Mutating a minibinder against a Bacillales DEAD/DEAH box helicase

The target is a DNA/RNA helicase of the DEAD/DEAH box family from Bacillales, possibly a single domain of it.

Target sequence: MYGYKTKYNTCPIFVTYHKHDEVESSINYGDEFLSSSIFKWYTRSNRTLRSEEVKKIIAAVENDINIHIFVKKDDDEGGDFYYLGEANPDQASVEQTLMQGKDNKEVPVVCMDIILKAPVEQKLYHYIKASI

Starting minibinder: NRVKREILRRYRPLLDHIADMLAENPNQKEARLHPTEEADPDIDRRIRITVDADGNYTAEVFLEPVPPRQ

The predicted pose of the binder on its target:
Amino acid sequence: MYGYKTKYNTCPIFVTYHKHDEVESSINYGDEFLSSSIFKWYTRSNRTLRSEEVKKIIAAVENDINIHIFVKKDDDEGGDFYYLGEANPDQASVEQTLMQGKDNKEVPVVCMDIILKAPVEQKLYHYIKASI
Amino acid sequence: NRVKREILRRYRPLLDHIADMLAENPNQKEARLHPTEEADPDIDRRIRITVDADGNYTAEVFLEPVPPRQ
């Protein structure tokens, strides 16, 4: 699993929706669909609103950065990611918060709603969300 | 084929970036992408990206009829 990276005016974000190989990571925060057009997403650990990585993503439209969302239902699907298309961050949704680390320490993360330019097709949306 | 080349051209900057990410990943050197935007409802498009030991990548497009959904 790659996570995400901003380069070449693109930011592909790869998410495994049902994380089971790192149970504590799944418990600490959960990237999830709020609707077929809205994907709530968390940065990797130790990120704040001042992190350059985060600022680039928050200002993706202003920086001419195309965000691309790729979602795999779970690790049992091998390397198959569904490309959900281009998306933009909802800047009003941006919040710095904490997630629980493995040593009982909370670490800073940023979450935001990612708005897909086109909604996920309903059968695929429900397939991805369905429990293992 | 002309359709496959157009798909690869359309996604080239993204594929270059994904290939770099795969090259950096010690545990995963292949990804299969299922483009869903603007898809022909009768054709399933897949792009397979593979990175070799030298860091070079290949990308292949597969066009398959959409099977009936269950």

All structures and outcomes here are computed rather than measured, with each design judged at its predicted binding interface.

1. What does Y11→I do in the binder's first helix? The variant ranks lower than the starting design, which remains the incumbent, the design to beat. The tyrosine rests against target Y83, whereas with isoleucine the binder cannot be placed reliably. A short, branched side chain may be a poor substitute for a ring beside an aromatic partner, but the uncertain model leaves that unconfirmed.

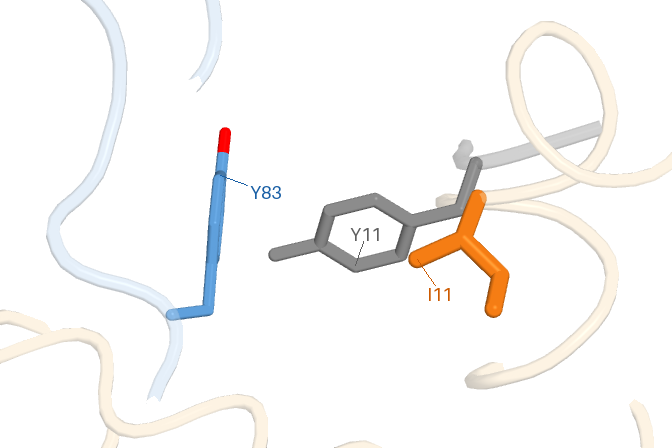
Y11→I is shown beside target Y83, with the old side chain in gray, the new one in orange and the target's residues in blue. These views use one predicted model apiece and draw its polar contacts as dashes; a bond that most other predictions lack is treated as absent in the text.

2. How does L33→Q fare in the binder's first strand? Predicted affinity decreases, and leucine stays. L33 lies against target F70, a natural pairing of nonpolar side chains, while the glutamine variant has no dependable docking position. A plausible reason is that an amide gives up favorable contact with water when it approaches a phenyl ring and gains little in return.

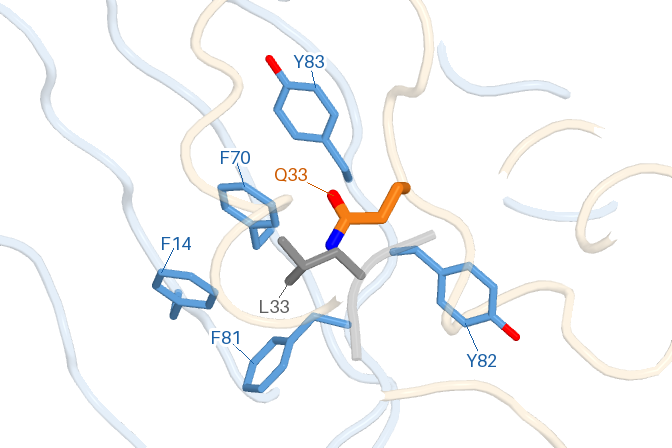
L33→Q, laid onto the earlier design's pose, is shown with target F14, F70, F81, Y82 and Y83.

3. What follows from E37→M, in the loop after that strand? The rank is about the same, so the incumbent is retained. The glutamate leans on target Y83, but methionine finds no lasting partner. Elsewhere, binder I18 picks up a contact with target P12. Either the glutamate contributes little or the two changes offset each other.

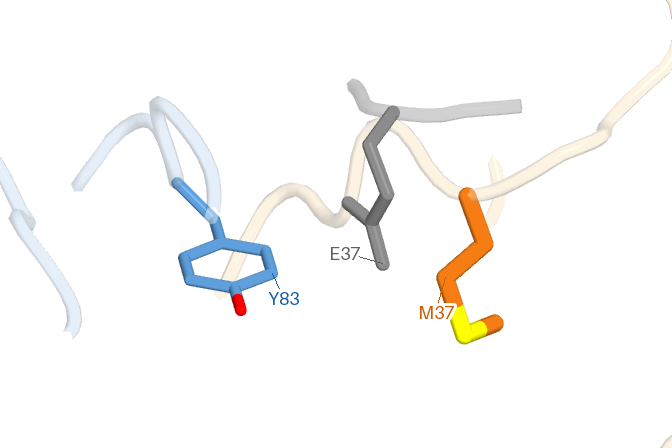
E37→M is shown next to target Y83.

4. Does A31→S, in the first strand, change anything? Predicted affinity is essentially unchanged, and the mutation is not kept. Alanine only grazes target Y2 and G79, and serine similarly skims G79 and F81. The added hydroxyl forms no hydrogen bond with the target, so one small, lightly engaged side chain seems as good as the other.

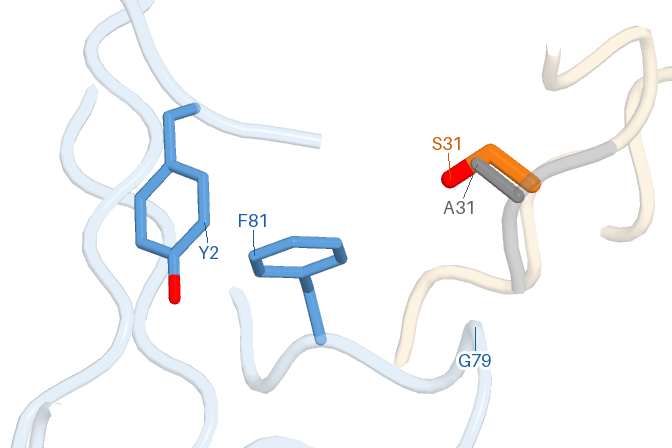
A31→S is shown among target Y2, G79 and F81.

5. What about E37→V in the binder's loop? This variant is level with the incumbent by the score and is set aside. Valine just brushes target Y83 and G85, replacing the glutamate's firmer contact with Y83, and binder I18 again reaches target P12. Since two uncharged residues of different shapes give the same result, the negative charge at position 37 appears dispensable.

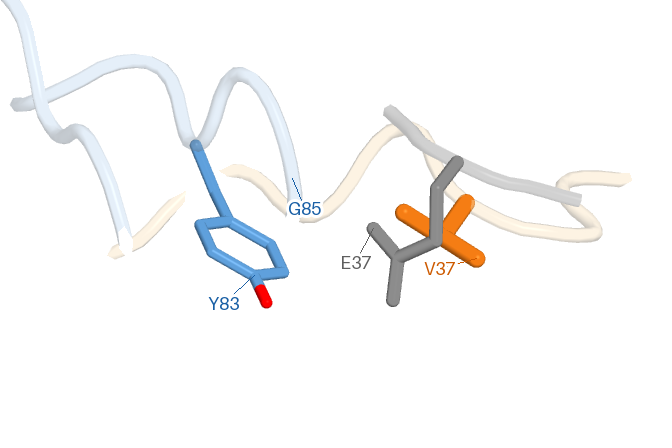
E37→V is shown with target Y83 and G85.

6. How does the binder respond to N25→H, in the loop after its first helix? It is expected to bind about as well as before, and asparagine stays. N25 makes only glancing contact with target M1 and Y2, and histidine does the same with M1 alone. Neither side chain engages this end of the target chain closely, which probably explains the indifference.

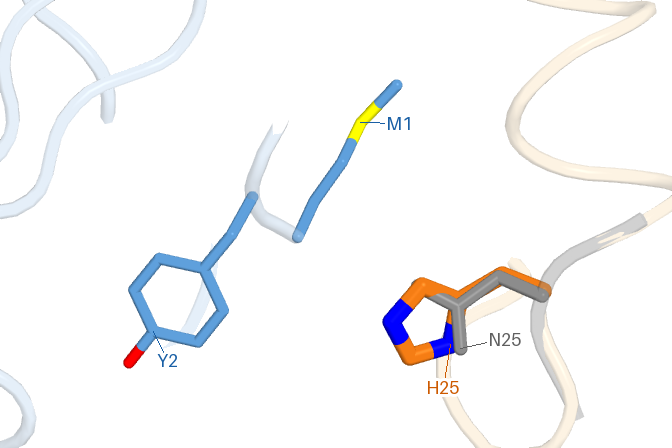
N25→H is shown near target M1 and Y2.

7. And L22→H, late in the first helix? The variant is expected to be a weaker binder, so the incumbent holds. Leucine supplies a nonpolar surface for the ring of target Y2. With histidine, the prediction settles on no trustworthy arrangement of the two proteins. The more polar ring may suit this spot less well, although the model cannot show which contacts suffer.

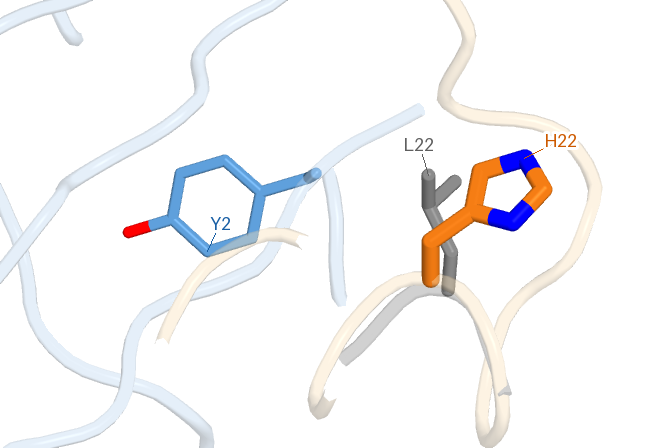
L22→H is shown beside target Y2.

8. What is the effect of Q28→M, in the loop leading into the first strand? The ranking hardly moves, and the mutation is dropped. Glutamine hydrogen-bonds to the backbone of target M1, whereas methionine lacks the amide and only brushes target F81. Binder H34 gains side-chain contact with F81, while binder H17 loses both its contact with target K5 and its hydrogen bond to that residue's backbone. These shifts have no clear net cost.

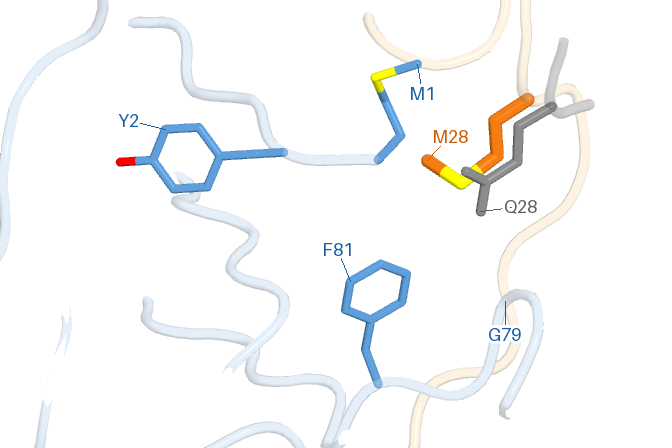
Q28→M is shown with target M1, Y2, G79 and F81.

9. What happens with P35→F, at the end of the binder's first strand? Predicted affinity increases greatly, and this variant becomes the incumbent. Proline scarcely reaches target Y83, but phenylalanine sits against both Y83 and F70. The large ring probably covers aromatic surface that proline leaves unused. Beyond the mutation, binder I18 gains contact with target P12, and binder R69 with target L124 and Y127. Binder T36 loses a hydrogen bond to the backbone of Y83, a loss the gains apparently outweigh.

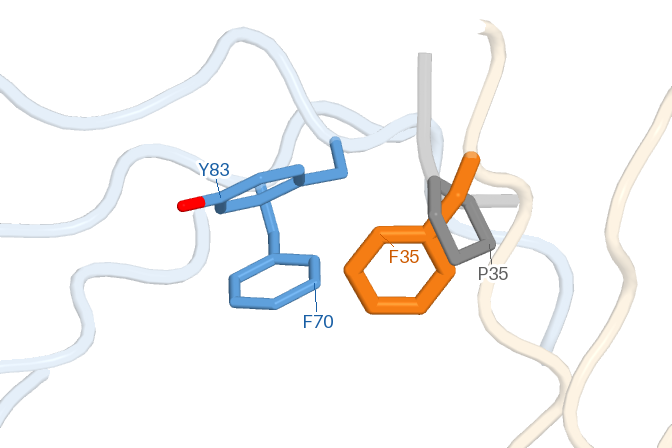
P35→F is shown with target F70 and Y83.

10. With F35 in place, what does L14→M do in the first helix? The variant is inferior by the score, and leucine is retained. L14 fits against target P12, H68 and F70. Methionine keeps H68 and F70 but trades P12 for Y83, and binder R69 loses touch with target L124. Both side chains are nonpolar, so shape is the likelier issue: branched leucine seems to fill this site better than a flexible, unbranched chain.

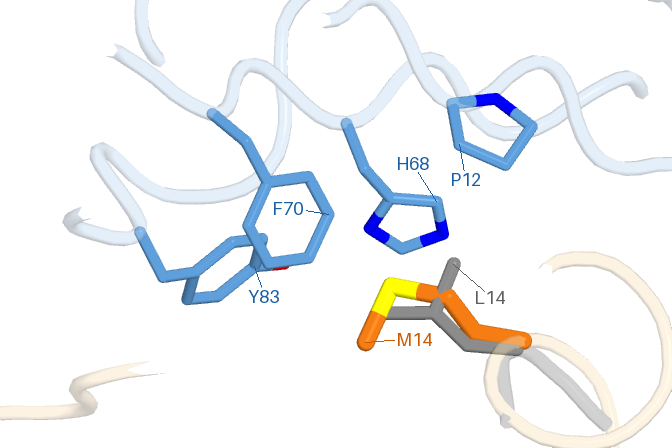
L14→M is shown among target P12, H68, F70 and Y83.

11. How does the strand mutation L33→Q behave in the design that carries F35? It ranks far lower, leaving the incumbent in place. Glutamine still touches target F70, as leucine does, but binder R32 next door loses its backbone hydrogen bond to target G79. Binder I18 also parts from target P12, and binder M21 from target K5. New contacts, from binder Y11 to target H68 and Y83 and from binder D20 to target Y8, do not compensate. A polar group against F70 appears to unsettle both the strand and the helix.

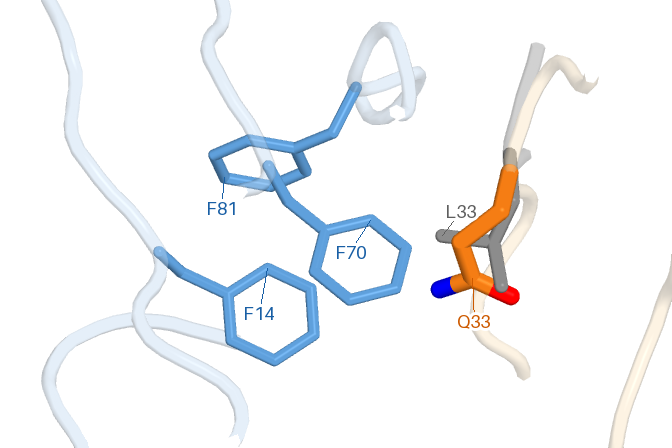
L33→Q is shown with target F14, F70 and F81.

12. What comes of removing a loop side chain with Q28→G? Predicted affinity stays about where it is, and the mutation is not adopted. In the current incumbent, glutamine lies against target Y2 and hydrogen-bonds to it. Glycine has no persistent contact, though binder N25 now meets Y2. Together with the methionine result, this suggests that the hydrogen bonds made by Q28 are optional.

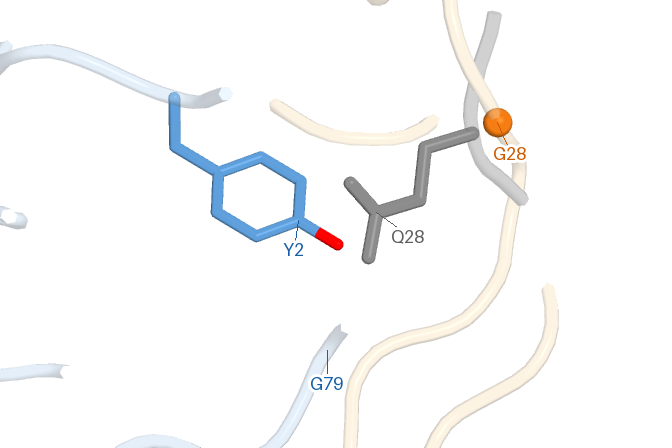
Q28→G is shown near target Y2 and G79.

13. What does R32→L mean for the first strand? The two designs rank about equally, so arginine stays. Leucine gives up the salt bridge with target D80 and the side-chain contact with G79, but it still touches D80 and keeps the backbone hydrogen bonds to target G79 and F81. The main chain seems to do the important work here. A salt bridge can be worth little when water competes for both charges.

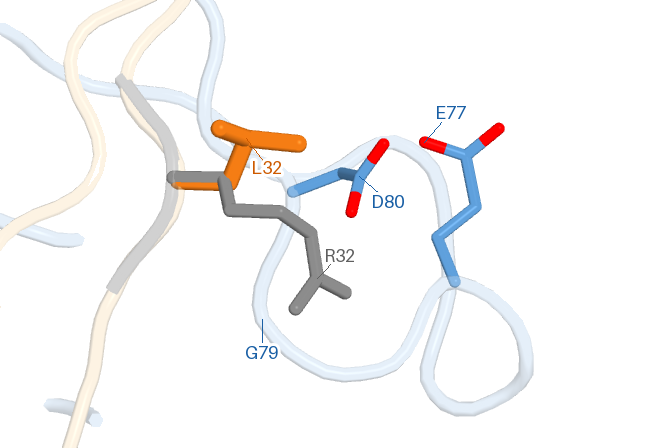
R32→L is shown with target E77, G79 and D80.

14. Where does H17→N, in the first helix, leave the design? It is expected to be a stronger binder and takes over as the incumbent, now carrying both N17 and F35. Histidine hydrogen-bonds to the backbone of target K5 and K7 and to the side chain of T10. Asparagine preserves these bonds and adds one to the backbone of T10. It stays against target K5, Y8 and P12 while giving up close packing with T6 and K7, and binder D16 gains contact with Y8. The compact amide, able to both donate and accept hydrogen bonds, probably matches this turn of the target chain better than the ring.

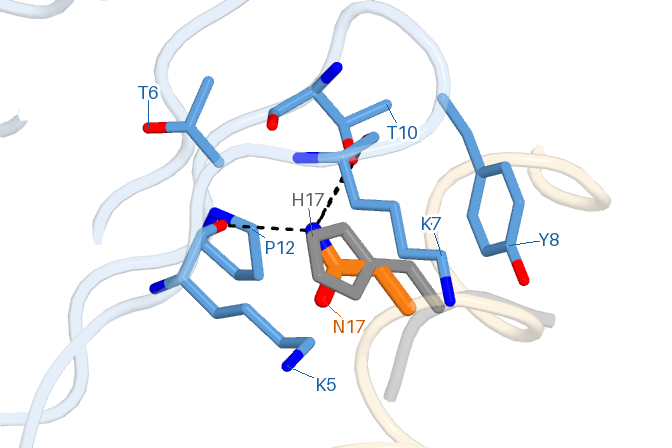
H17→N is shown with target K5, T6, K7, Y8, T10 and P12.

15. What happens one position along the helix, with I18→R? Predicted affinity decreases, and isoleucine is kept. I18 spans target P12, F14 and F70, while arginine retains only F14 and the binder shifts on the target. Binder M21 and L22 lose contact with target M1, and binder Q28 loses its hydrogen bond to the M1 backbone, although binder D20 gains contact with target Y8. A long, charged side chain is probably hard to accommodate on this nonpolar patch.

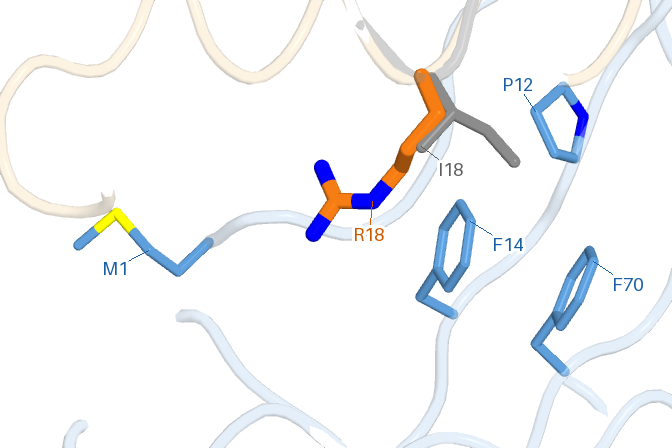
I18→R is shown with target M1, P12, F14 and F70.

16. Does lengthening an acidic side chain in the helix, D20→E, matter? The variant is on a par with the incumbent by the score and is not carried forward. Aspartate forms a salt bridge with target K7 and a hydrogen bond with Y8. Glutamate keeps both, lies closer against those residues and adds a salt bridge to target K5, while binder N17 loses contact with Y8. Either acid seems to suit these lysines, and the extra ion pair brings no clear benefit.

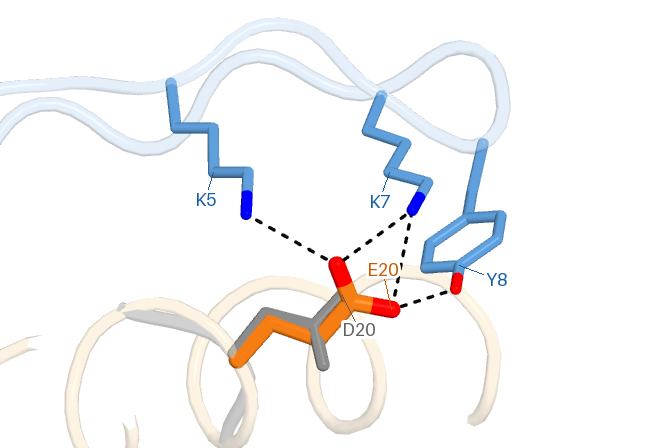
D20→E is shown with target K5, K7 and Y8.

17. How does N17→R compare at the helix position that began as histidine? The variant is expected to be a much weaker binder, so asparagine remains. Arginine touches target K7, Y8 and T10 but makes none of asparagine's hydrogen bonds. Binder D16 and D20 lose their respective contact and hydrogen bond with target Y8, and binder R69 leaves target Y127. Binder L14 gains target Y83 and binder M21 gains target P12, without rescuing the result. Arginine is probably too long to bond where histidine and asparagine do, and its charge may be unwelcome near the target's lysines.

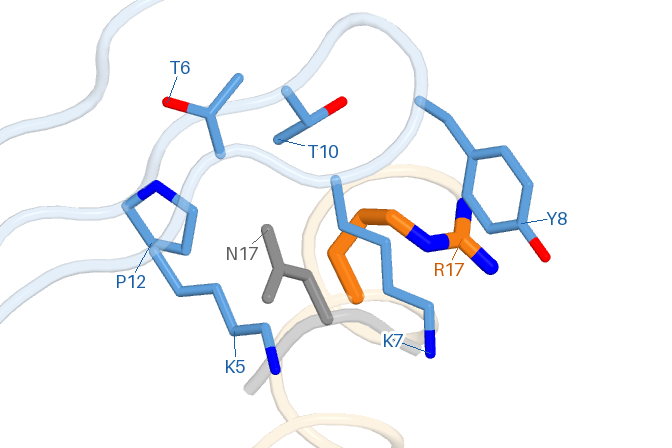
N17→R is shown with target K5, T6, K7, Y8, T10 and P12.

18. What does A31→I do in the first strand? Its rank is much the same as the incumbent's, and alanine stays. Alanine now only skims target M1 and G79, whereas isoleucine settles against target M1, F14 and F81. The contacts do not explain why this added nonpolar packing earns nothing. As with serine, the position appears tolerant.

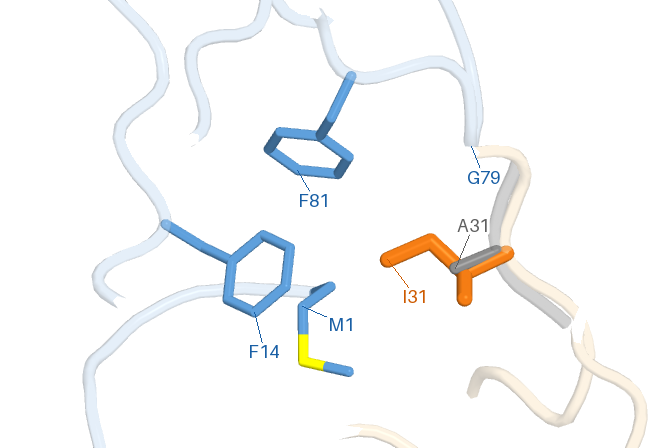
A31→I is shown with target M1, F14, G79 and F81.

19. What is the result of L33→K in the same strand? Predicted affinity decreases sharply, and the incumbent stands. Leucine rests on target F14 and F70, but lysine holds no stable contact and the binder moves. Binder R32 loses its backbone hydrogen bond and side-chain contact with target G79, and binder N17 loses its packing against target K5. Along with the glutamine variants, this points to a site that needs a nonpolar side chain, perhaps in part to keep the neighboring strand pairing aligned.

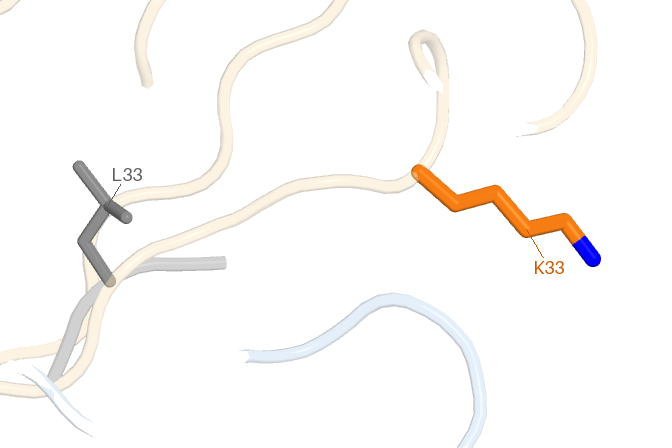
L33→K is shown with the old binder laid onto the new pose, and no target residue is close enough to be drawn.

The best design overall carries P35→F and H17→N. It ranks far higher than the starting design, and its interface is predicted with confidence.

Final sequence: NRVKREILRRYRPLLDNIADMLAENPNQKEARLHFTEEADPDIDRRIRITVDADGNYTAEVFLEPVPPRQ

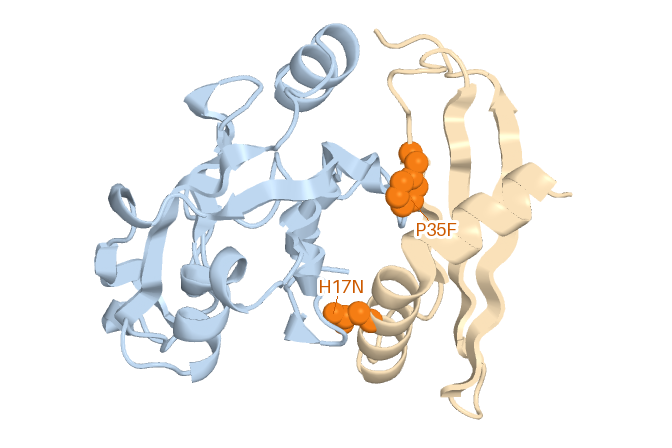
The whole final complex is shown with the target in pale blue, the binder in pale orange and the side chains that differ from the start as orange spheres.

What does this target want from a binder? The predictions favor nonpolar cover for the strand surface formed by target P12, F14, H68, F70 and Y83. Binder L14, I18 and L33 supply aliphatic side chains there, and an aromatic ring at position 35, against target F70 and Y83, gives the largest predicted gain. Glutamine or lysine at 33 and arginine at 18 are best avoided, and even methionine at 14 is disfavored. Leucine is also preferred to histidine at binder position 22, and tyrosine to isoleucine at 11, though both comparisons rest on uncertain models and Y11 makes no steady target contact in the final design.

Along the target's K5 to T10 segment, the predictions favor a compact hydrogen-bonding side chain at binder position 17, with asparagine ahead of histidine and arginine far behind. Either acid serves at binder position 20, facing target K7. The favored designs also pair the backbone of binder residues 32 and 34 with target G79, F81 and Y83, a pairing that seems to matter more than the salt bridge to target D80. Binder positions 25, 28, 31 and 37, like the side chain at 32, tolerate the mutations tried, so the predictions give little reason to add contacts there at the expense of the nonpolar patch or the hydrogen bonds of N17.